# Nanobody replacements at the interface with a Halobacillus dabanensis regulator

The target was a post-transcriptional regulator from Halobacillus dabanensis, possibly a single domain of it.

Target sequence: MDRNTLAYYLEDLWSKGFKLSDEDVQFIYFGKNSTNATEWKTIIALRMTLKIQKSFDPSFFISVLEYVSSPHIKQKRQAYEAIESRLSIAETTNH

Starting nanobody, numbered sequentially along the chain: QVQLVESGGSLVQPGGSLRLSCAASGRTFSDYAMGWFRQAPGKEREFVAAISRTGLGTNYADSAKGRFTLSRDNTKNTVYLQMNSLKPDDTAVYYCAASSDFYLNEERFRGDYWGQGTQVTVSS

Here is the predicted structure of the unmutated complex.
Amino acid sequence: MDRNTLAYYLEDLWSKGFKLSDEDVQFIYFGKNSTNATEWKTIIALRMTLKIQKSFDPSFFISVLEYVSSPHIKQKRQAYEAIESRLSIAETTNH
Amino acid sequence: QVQLVESGGSLVQPGGSLRLSCAASGRTFSDYAMGWFRQAPGKEREFVAAISRTGLGTNYADSAKGRFTLSRDNTKNTVYLQMNSLKPDDTAVYYCAASSDFYLNEERFRGDYWGQGTQVTVSS
Repeated sequence: MDRNTLAYYLEDLWSKGFKLSDEDVQFIYFGKNSTNATEWKTIIALRMTLKIQKSFDPSFFISVLEYVSSPHIKQKRQAYEAIESRLSIAETTNH
Repeated sequence: QVQLVESGGSLVQPGGSLRLSCAASGRTFSDYAMGWFRQAPGKEREFVAAISRTGLGTNYADSAKGRFTLSRDNTKNTVYLQMNSLKPDDTAVYYCAASSDFYLNEERFRGDYWGQGTQVTVSS
């Protein structure tokens, strides 16, 4: 199994005790296919979701995936920077 | 800077339907998640629904689930809230909001830009 595949990454999470439900896995593949995202972009979206949310949140995951699936993002560094810059824009004002 | 203008609010009978629109002006509407909030007199503003930048993700408040449908058309820079089976408790000013981050859930949706609101009144 290629270590850079989504399938390998999911297996690795499972072996380390982070057990996604069948519904979660199906939604991850739905998101990948619907956005035409590459394997590595999907992995980054999932990794960042788990890092930030401490669990799989489908709405957060799909929002990140929609953003990083852009063809303008060609390198993993670009993907992480894009996600981080959006999170750092957050403001406390709501008026 | 994004400017948001809601429309479609009116007086309707209980059980009726209404479709709200939120038109955006300015750049890059498709870069924003969009949400609807509402505020009844004497109450705090409450979350109604949010939709991700391409429409693949949605989140609805419990009071909206099964009755309201949020959609967007990025070619028209517009988000829509279809409201069915309206109740008197749905009477409020409805606000459209745009967010530049990834949260769609009520507790963390950030309204970076807001419209002026449109009045919905459900009365027999």

Nothing was tested in the laboratory: all structures and all effects on binding are model predictions.

## CDR2 and the far end of CDR3

The first round introduced Gly57Glu and Arg110Lys into the starting nanobody and was predicted to destabilize the complex severely. Binder Gly57, in CDR2, had only grazed target Ile62 and Glu66, while Arg110, in CDR3, had rested against target Ala90. The variant could not be placed reliably on the target. A new carboxylate near Glu66 may have been repelled, but the two replacements were not separated. The starting sequence remained the template, the best design so far on which each round was built.

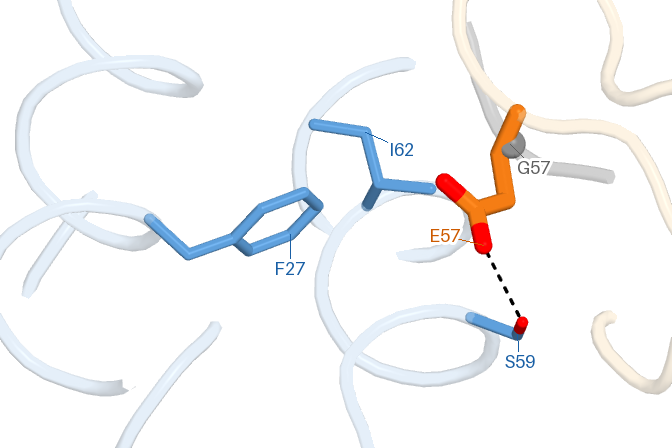
Gly57Glu near target Phe27, Ser59 and Ile62, with the old side chain in gray, the new one in orange and target residues in blue. Only one of the repeated predictions is pictured each time, with dashes for its possible hydrogen bonds; the description keeps to bonds found in a majority of the models.

With Thr54Ala, in CDR2, the nanobody was predicted to bind much more tightly. Alanine gave up the threonine side chain's hydrogen bond to target Glu66 but kept the backbone hydrogen bond and the close contact with that residue. Neighbouring binder Arg53 now lay against target Tyr67, although it also came near the like charge of target Arg86. The smaller side chain may have let the loop settle in a way that outweighed the lost bond. This variant became the template.

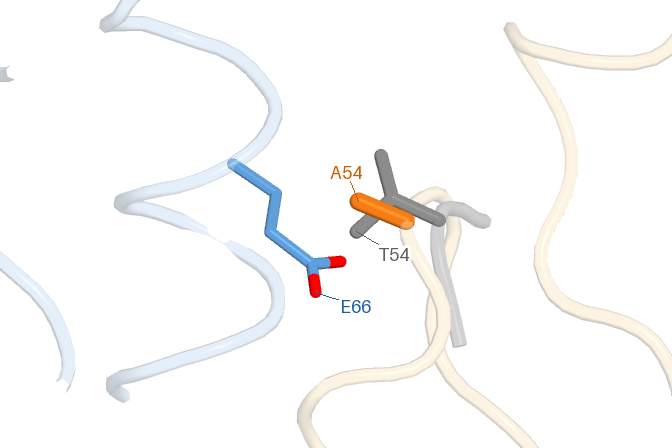
Thr54Ala beside target Glu66.

Asp112Glu, in round 3, left predicted binding essentially unchanged. Neither acidic side chain made a lasting contact with the target from this CDR3 position. A backbone hydrogen bond between binder Asp31 and target Arg86 disappeared without evident cost. The template kept Asp112.

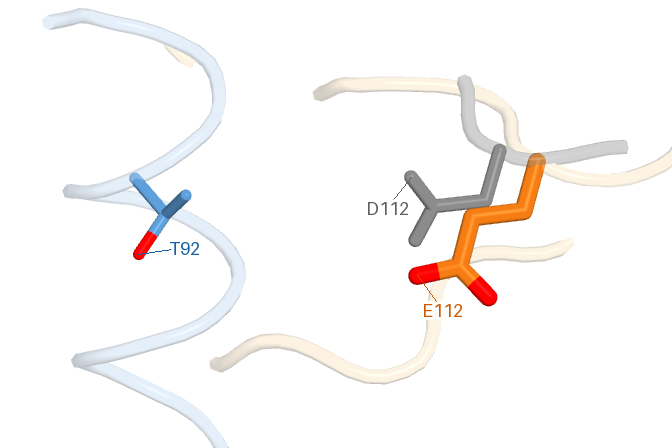
Asp112Glu, shown with target Thr92.

Round 4 combined Leu56Ile with Tyr103Leu, and the pair was predicted to bind far worse. In the template, Leu56 of CDR2 nestled among target Phe30, Ser34, Ile62 and Glu66 and made a backbone hydrogen bond to Glu66, while Tyr103 of CDR3 lay against target Phe60. No dependable binding geometry emerged for the variant. Reshaping two largely nonpolar contacts at once may have been too disruptive, and neither replacement was kept.

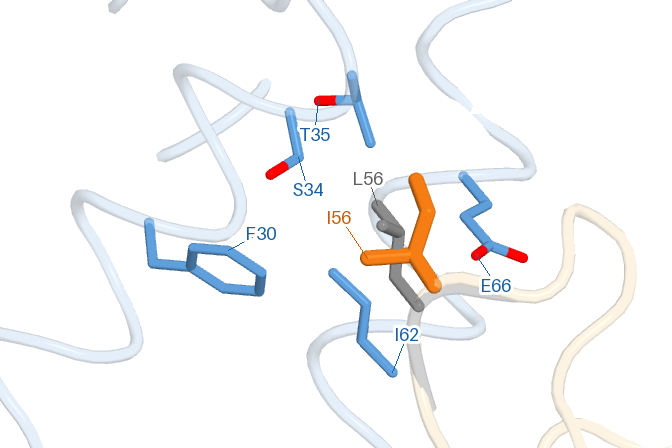
Leu56Ile among target Phe30, Ser34, Thr35, Ile62 and Glu66.

Ala54Ser and Arg110Leu, tried together in round 5, were predicted to destabilize the complex greatly. Serine restored a side-chain hydrogen bond to target Glu66, but binder Arg53 lost its contact with target Tyr67, and Asp31 its backbone bond to target Arg86. Position 110 merely exchanged a faint touch on target Ala90 for one on Ser88. The result echoed the threonine case, suggesting that a hydroxyl at position 54 was unhelpful, though Leu110 may have contributed. The template was retained.

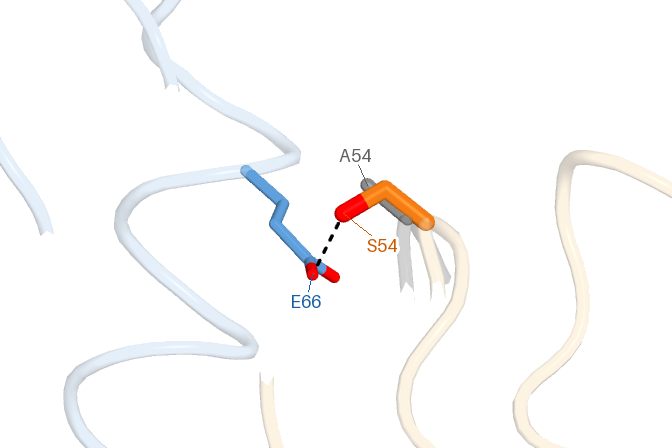
Ala54Ser beside target Glu66.

## The contacts around target Phe60 and Ile62

Weaker binding was predicted for Tyr103Met with Arg110Lys in round 6. Methionine still met target Phe60, lysine lost the marginal contact with target Ala90, and binder Asp101 gained a hydrogen bond to target Ser88. A flexible thioether may be a poorer partner for a phenyl ring than tyrosine's flat aromatic face, but its effect was not isolated. Both replacements were discarded.

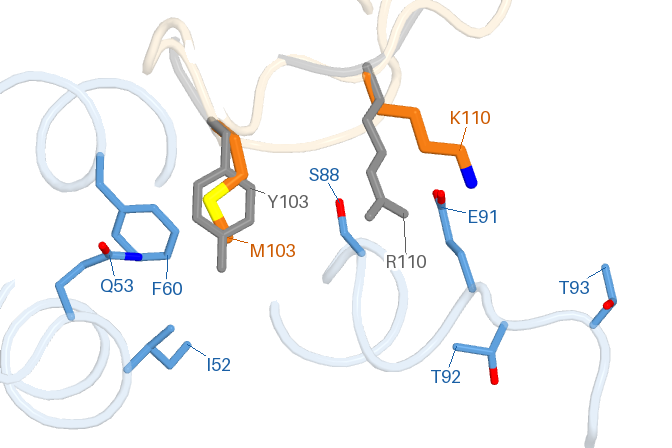
Tyr103Met and Arg110Lys, shown with target Ile52, Gln53, Phe60, Ser88, Glu91, Thr92 and Thr93.

In round 7, Leu104Trp in CDR3 was predicted to bind far more weakly. Leucine had rested on target Ser59. Tryptophan kept that contact, added a hydrogen bond to the Ser59 backbone and reached target Ile62. Binder Asn59 also bonded to target Ser59, and Arg53 pressed against target Glu66. These gains did not explain the outcome, although the bulky indole may have been hard to accommodate. Leu104 stayed.

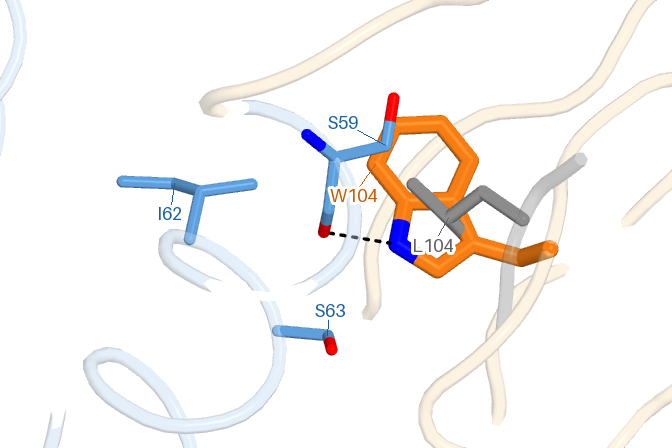
Leu104Trp against target Ser59, Ile62 and Ser63.

Leu56Tyr, in round 8, was predicted to bind about as well as the template. Tyrosine preserved the contacts with target Phe30, Ser34, Ile62 and Glu66, including the backbone bond to Glu66, and added a hydrogen bond to the backbone of target Ser34. The site evidently had room for a ring, but the added bond brought no net advantage, so leucine was kept.

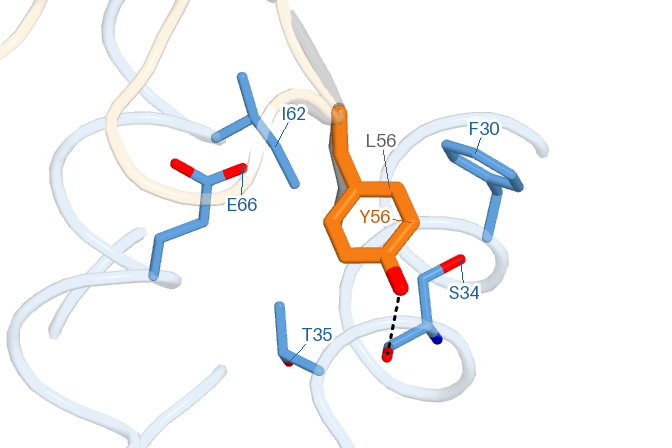
Leu56Tyr among target Phe30, Ser34, Thr35, Ile62 and Glu66.

## Target Arg86 and the neighbouring helical surface

Round 9 placed Ser100Tyr in CDR3 and was predicted to destabilize the complex. Like serine, tyrosine touched target Arg86 and made a backbone hydrogen bond to it, and the ring extended to target Ile89. In CDR2, however, Arg53 lost target Tyr67 and Leu56 lost target Phe30. The larger residue may have shifted the nanobody, gaining locally at the expense of another loop. It was not carried forward.

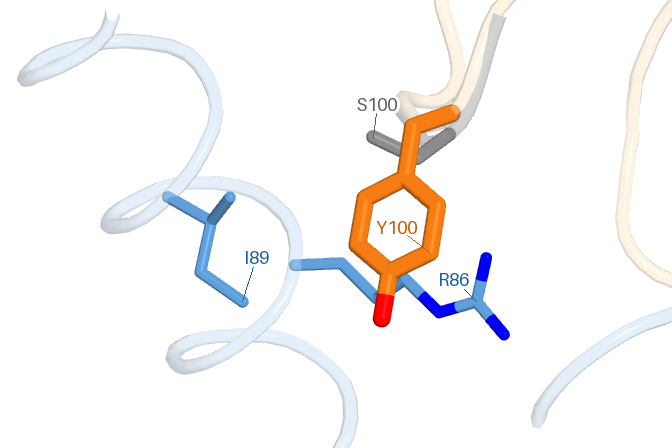
Ser100Tyr beside target Arg86 and Ile89.

The pairing of Leu56Ile and Arg110Lys in round 10 was predicted to bind worse. Isoleucine retained all of leucine's partners and also reached target Thr35, while Lys110 made no steady contact where arginine had brushed target Ala90. These small differences offered no clear explanation, and the template stood.

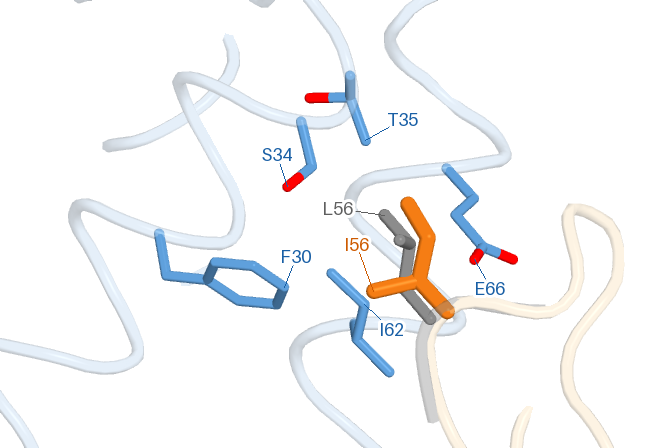
Leu56Ile, shown with target Phe30, Ser34, Thr35, Ile62 and Glu66.

For Tyr103Ser, in round 11, the model predicted weaker binding. The short serine scarcely reached target Phe60, and a new contact between binder Arg53 and target Glu66 did not compensate. Because this replacement was made alone, it gave the clearest indication that Phe60 was best covered by a large side chain, with the methionine and leucine variants hinting that a ring was preferred. Tyr103 was retained.

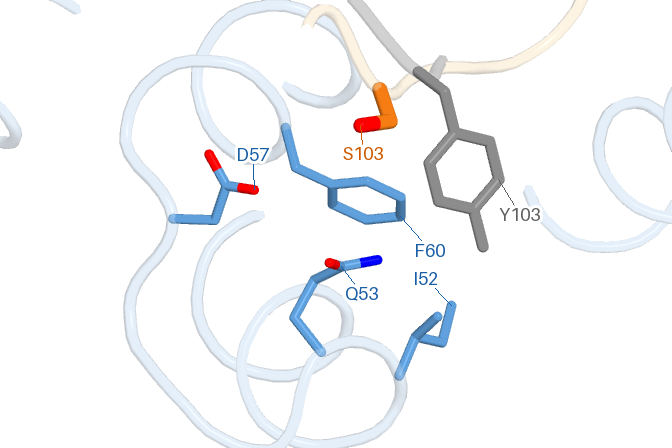
Tyr103Ser, shown with target Ile52, Gln53, Asp57 and Phe60.

Round 12 brought together Asp31Arg in CDR1 and Gly55Ile in CDR2, which were predicted to destabilize the complex sharply. Asp31 had formed a salt bridge and a backbone hydrogen bond with target Arg86, and Gly55 had lain just within reach of target Glu66. The model found no trustworthy arrangement for the variant. Arginine facing arginine could have turned attraction into repulsion, and isoleucine could have strained a turn that relied on glycine's flexibility. Either might have been responsible, and both were dropped.

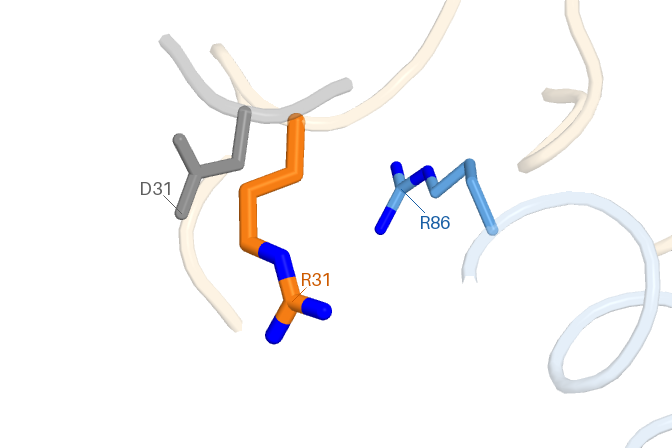
Asp31Arg near target Arg86.

Ser52Thr and Ser100Tyr, in round 13, were together predicted to bind more weakly. Threonine, in CDR2, kept serine's hydrogen bond to target Glu66 and added contact with target Ser63. Tyr100 reproduced serine's interactions with target Arg86. Since Ser100Tyr alone had been similarly unfavorable, it could have accounted for the result, and threonine showed no sign of rescuing it. The template kept both serines.

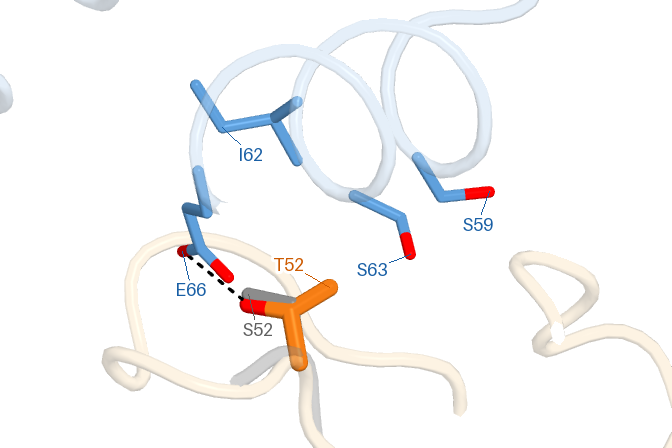
Ser52Thr near target Ser59, Ile62, Ser63 and Glu66.

## The hydrophobic pocket and the adjoining loops

Phe102Met, in round 14, was predicted to bind much worse. From CDR3, Phe102 had occupied a largely hydrophobic pocket lined by target Phe60, Ser63, Val64, Tyr67, Ile83, Arg86 and Leu87. Methionine kept the backbone hydrogen bond to Ser63, but no longer lay against Phe60, Ser63 or Leu87. Binder Leu56 also lost target Phe30, while Arg53 moved away from target Arg86. A slender, flexible chain probably filled the pocket less well, and it was not adopted.

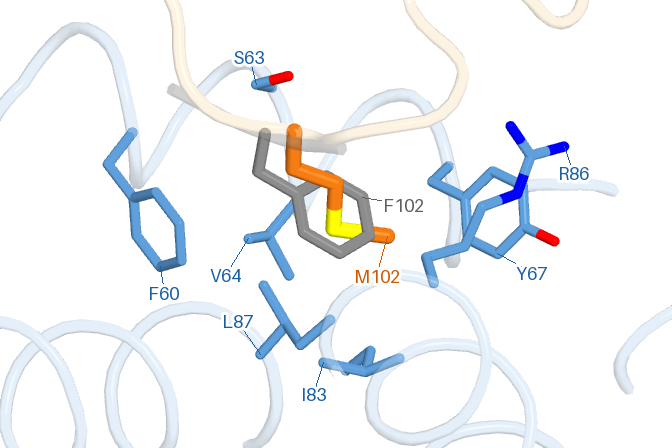
Phe102Met among target Phe60, Ser63, Val64, Tyr67, Ile83, Arg86 and Leu87.

Round 15 tested Leu56Ile alone, and it was predicted to destabilize the complex. Isoleucine touched the same target residues as leucine (Phe30, Ser34, Ile62 and Glu66) and kept the backbone bond to Glu66, so the contacts did not reveal the cause. Given that tyrosine had been tolerated, branching next to the backbone was a likelier problem than size. This replacement could also have explained round 10 without any penalty from Lys110. Leu56 remained.

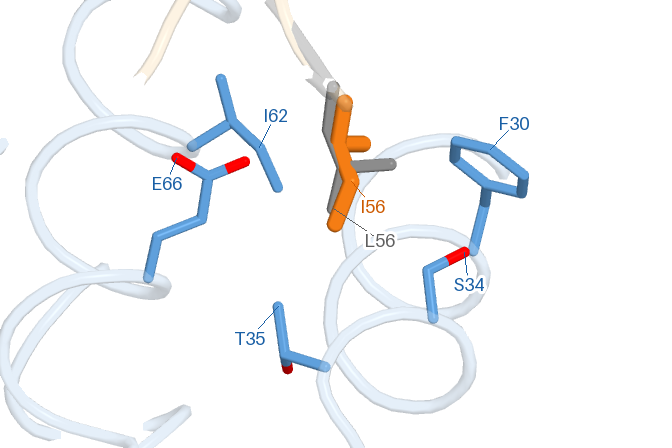
Leu56Ile within the site formed by target Phe30, Ser34, Thr35, Ile62 and Glu66.

Phe102Leu with Arg110Lys, in round 16, was predicted to bind better. Leucine lost contact with target Phe60 but still met Val64, Tyr67, Ile83, Arg86 and Leu87. It kept the backbone hydrogen bond to target Ser63 and gained a bond between its own backbone and that of Arg86. Binder Ser52 and Leu104 now touched Ser63 and Asp101 bonded to target Ser88, although Asp31 lost its backbone bond to Arg86.

Leucine, more compact than phenylalanine and less flexible than methionine, may have let the loop sit closer. Lys110 had no lasting target contact, which made position 102 the likelier source of the gain, but neither replacement was tested alone. Both entered the template.

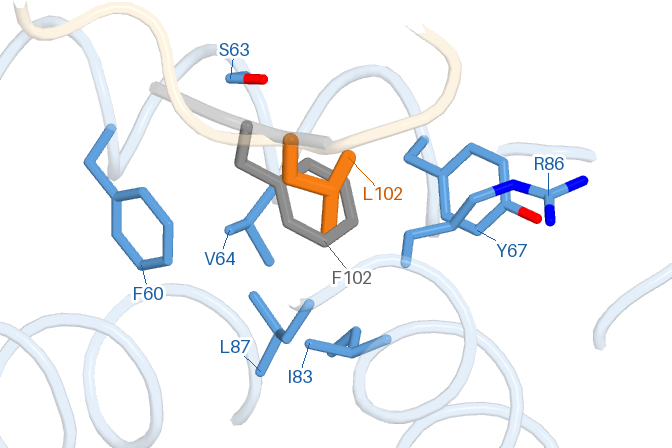
Phe102Leu among target Phe60, Ser63, Val64, Tyr67, Ile83, Arg86 and Leu87.

In round 17, Ala33Leu in CDR1 and Asp101Leu in CDR3 were predicted to stabilize the complex. Ala33 had made no steady target contact, and Leu33 only brushed target Ser63. Leu101 traded aspartate's hydrogen bond to target Ser88 for contact with target Arg86, whose long side chain offers some nonpolar surface. Binder Ser52 and Leu104 lost their contacts with Ser63, and Leu102 lost target Leu87. Avoiding the burial of a carboxylate may have helped, although the credit could not be divided. The double variant became the template.

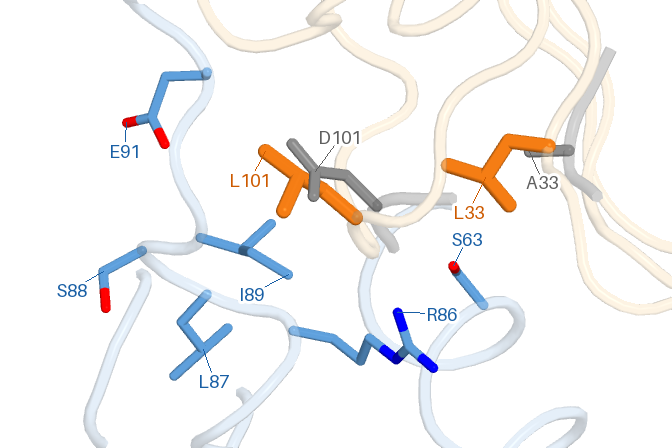
Asp101Leu and Ala33Leu, shown with target Ser63, Arg86, Leu87, Ser88, Ile89 and Glu91.

Round 18 combined Gly55Tyr with Leu102Val, for which far weaker binding was predicted. Tyr55, like glycine, hardly met target Glu66. Valine kept both backbone hydrogen bonds and touched target Phe60, but lost Ile83. Elsewhere, binder Asp31 and Leu33 gained interactions with target Tyr67, Ser52 regained target Ser63, and Arg53 moved away from target Arg86. Valine may have been too short for the pocket, or the CDR2 turn may have needed its glycine. Neither replacement was kept.

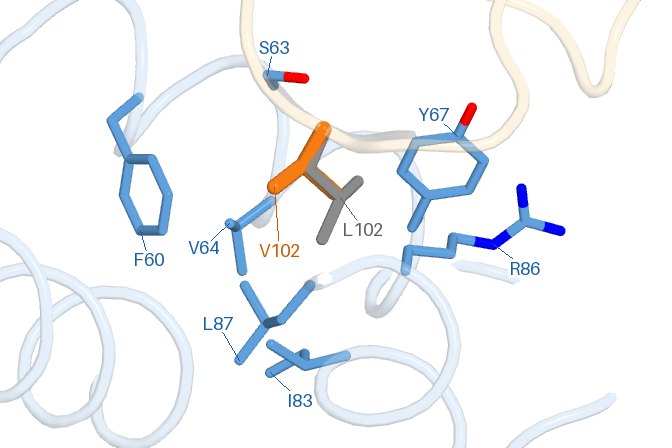
Leu102Val among target Phe60, Ser63, Val64, Tyr67, Ile83, Arg86 and Leu87.

## The complete interface

The best design was the template from round 17, carrying Ala33Leu, Thr54Ala, Asp101Leu, Phe102Leu and Arg110Lys. It was predicted to bind far more tightly than the starting nanobody, and its interface was modelled with confidence.

Final sequence: QVQLVESGGSLVQPGGSLRLSCAASGRTFSDYLMGWFRQAPGKEREFVAAISRAGLGTNYADSAKGRFTLSRDNTKNTVYLQMNSLKPDDTAVYYCAASSLLYLNEERFKGDYWGQGTQVTVSS

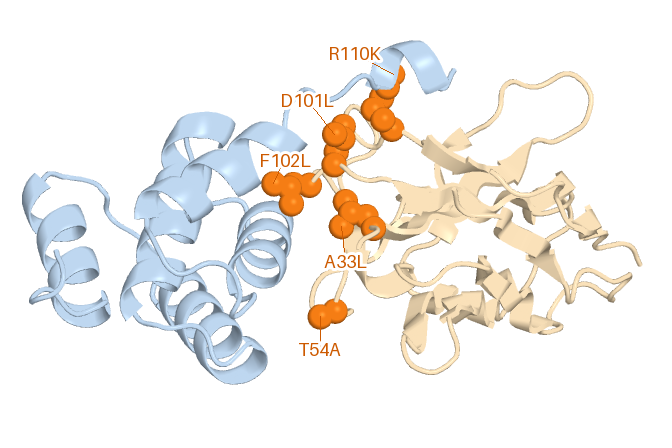
The final complex, with the target in pale blue, the binder in pale orange and side chains differing from the start as orange spheres.

The predictions favored a binder that held target Glu66 with CDR2 and filled the nearby hydrophobic pocket with CDR3. In CDR2, Glu66 was engaged by the Ser52 hydroxyl and the backbones of residues 53, 54 and 56, while Arg53 lay against target Tyr67. Position 54 did best with small, nonpolar alanine, the only individually demonstrated gain. Position 56 suited leucine or tyrosine against target Ser34 and Ile62.

In CDR3, the favored residue at 102 was leucine, adopted alongside Lys110. It contacted target Val64, Tyr67, Ile83 and Arg86, with backbone bonds to Ser63 and Arg86. Around it, the predictions favored aromatic Tyr103 over target Phe60, medium-sized Leu104 on target Ser59, a small residue at 100 and, together with Leu33, nonpolar Leu101 against Arg86. Positions 110 and 112 contributed little direct contact.

The predictions argued against isoleucine at 56, tyrosine at 100, methionine at 102, serine at 103 and tryptophan at 104. Replacing Gly55 or Gly57, making position 31 positive and shortening 102 to valine also looked unfavorable, though only in paired replacements. Added hydrogen bonds or contacts did not reliably improve predicted binding, and side-chain shape appeared to matter more.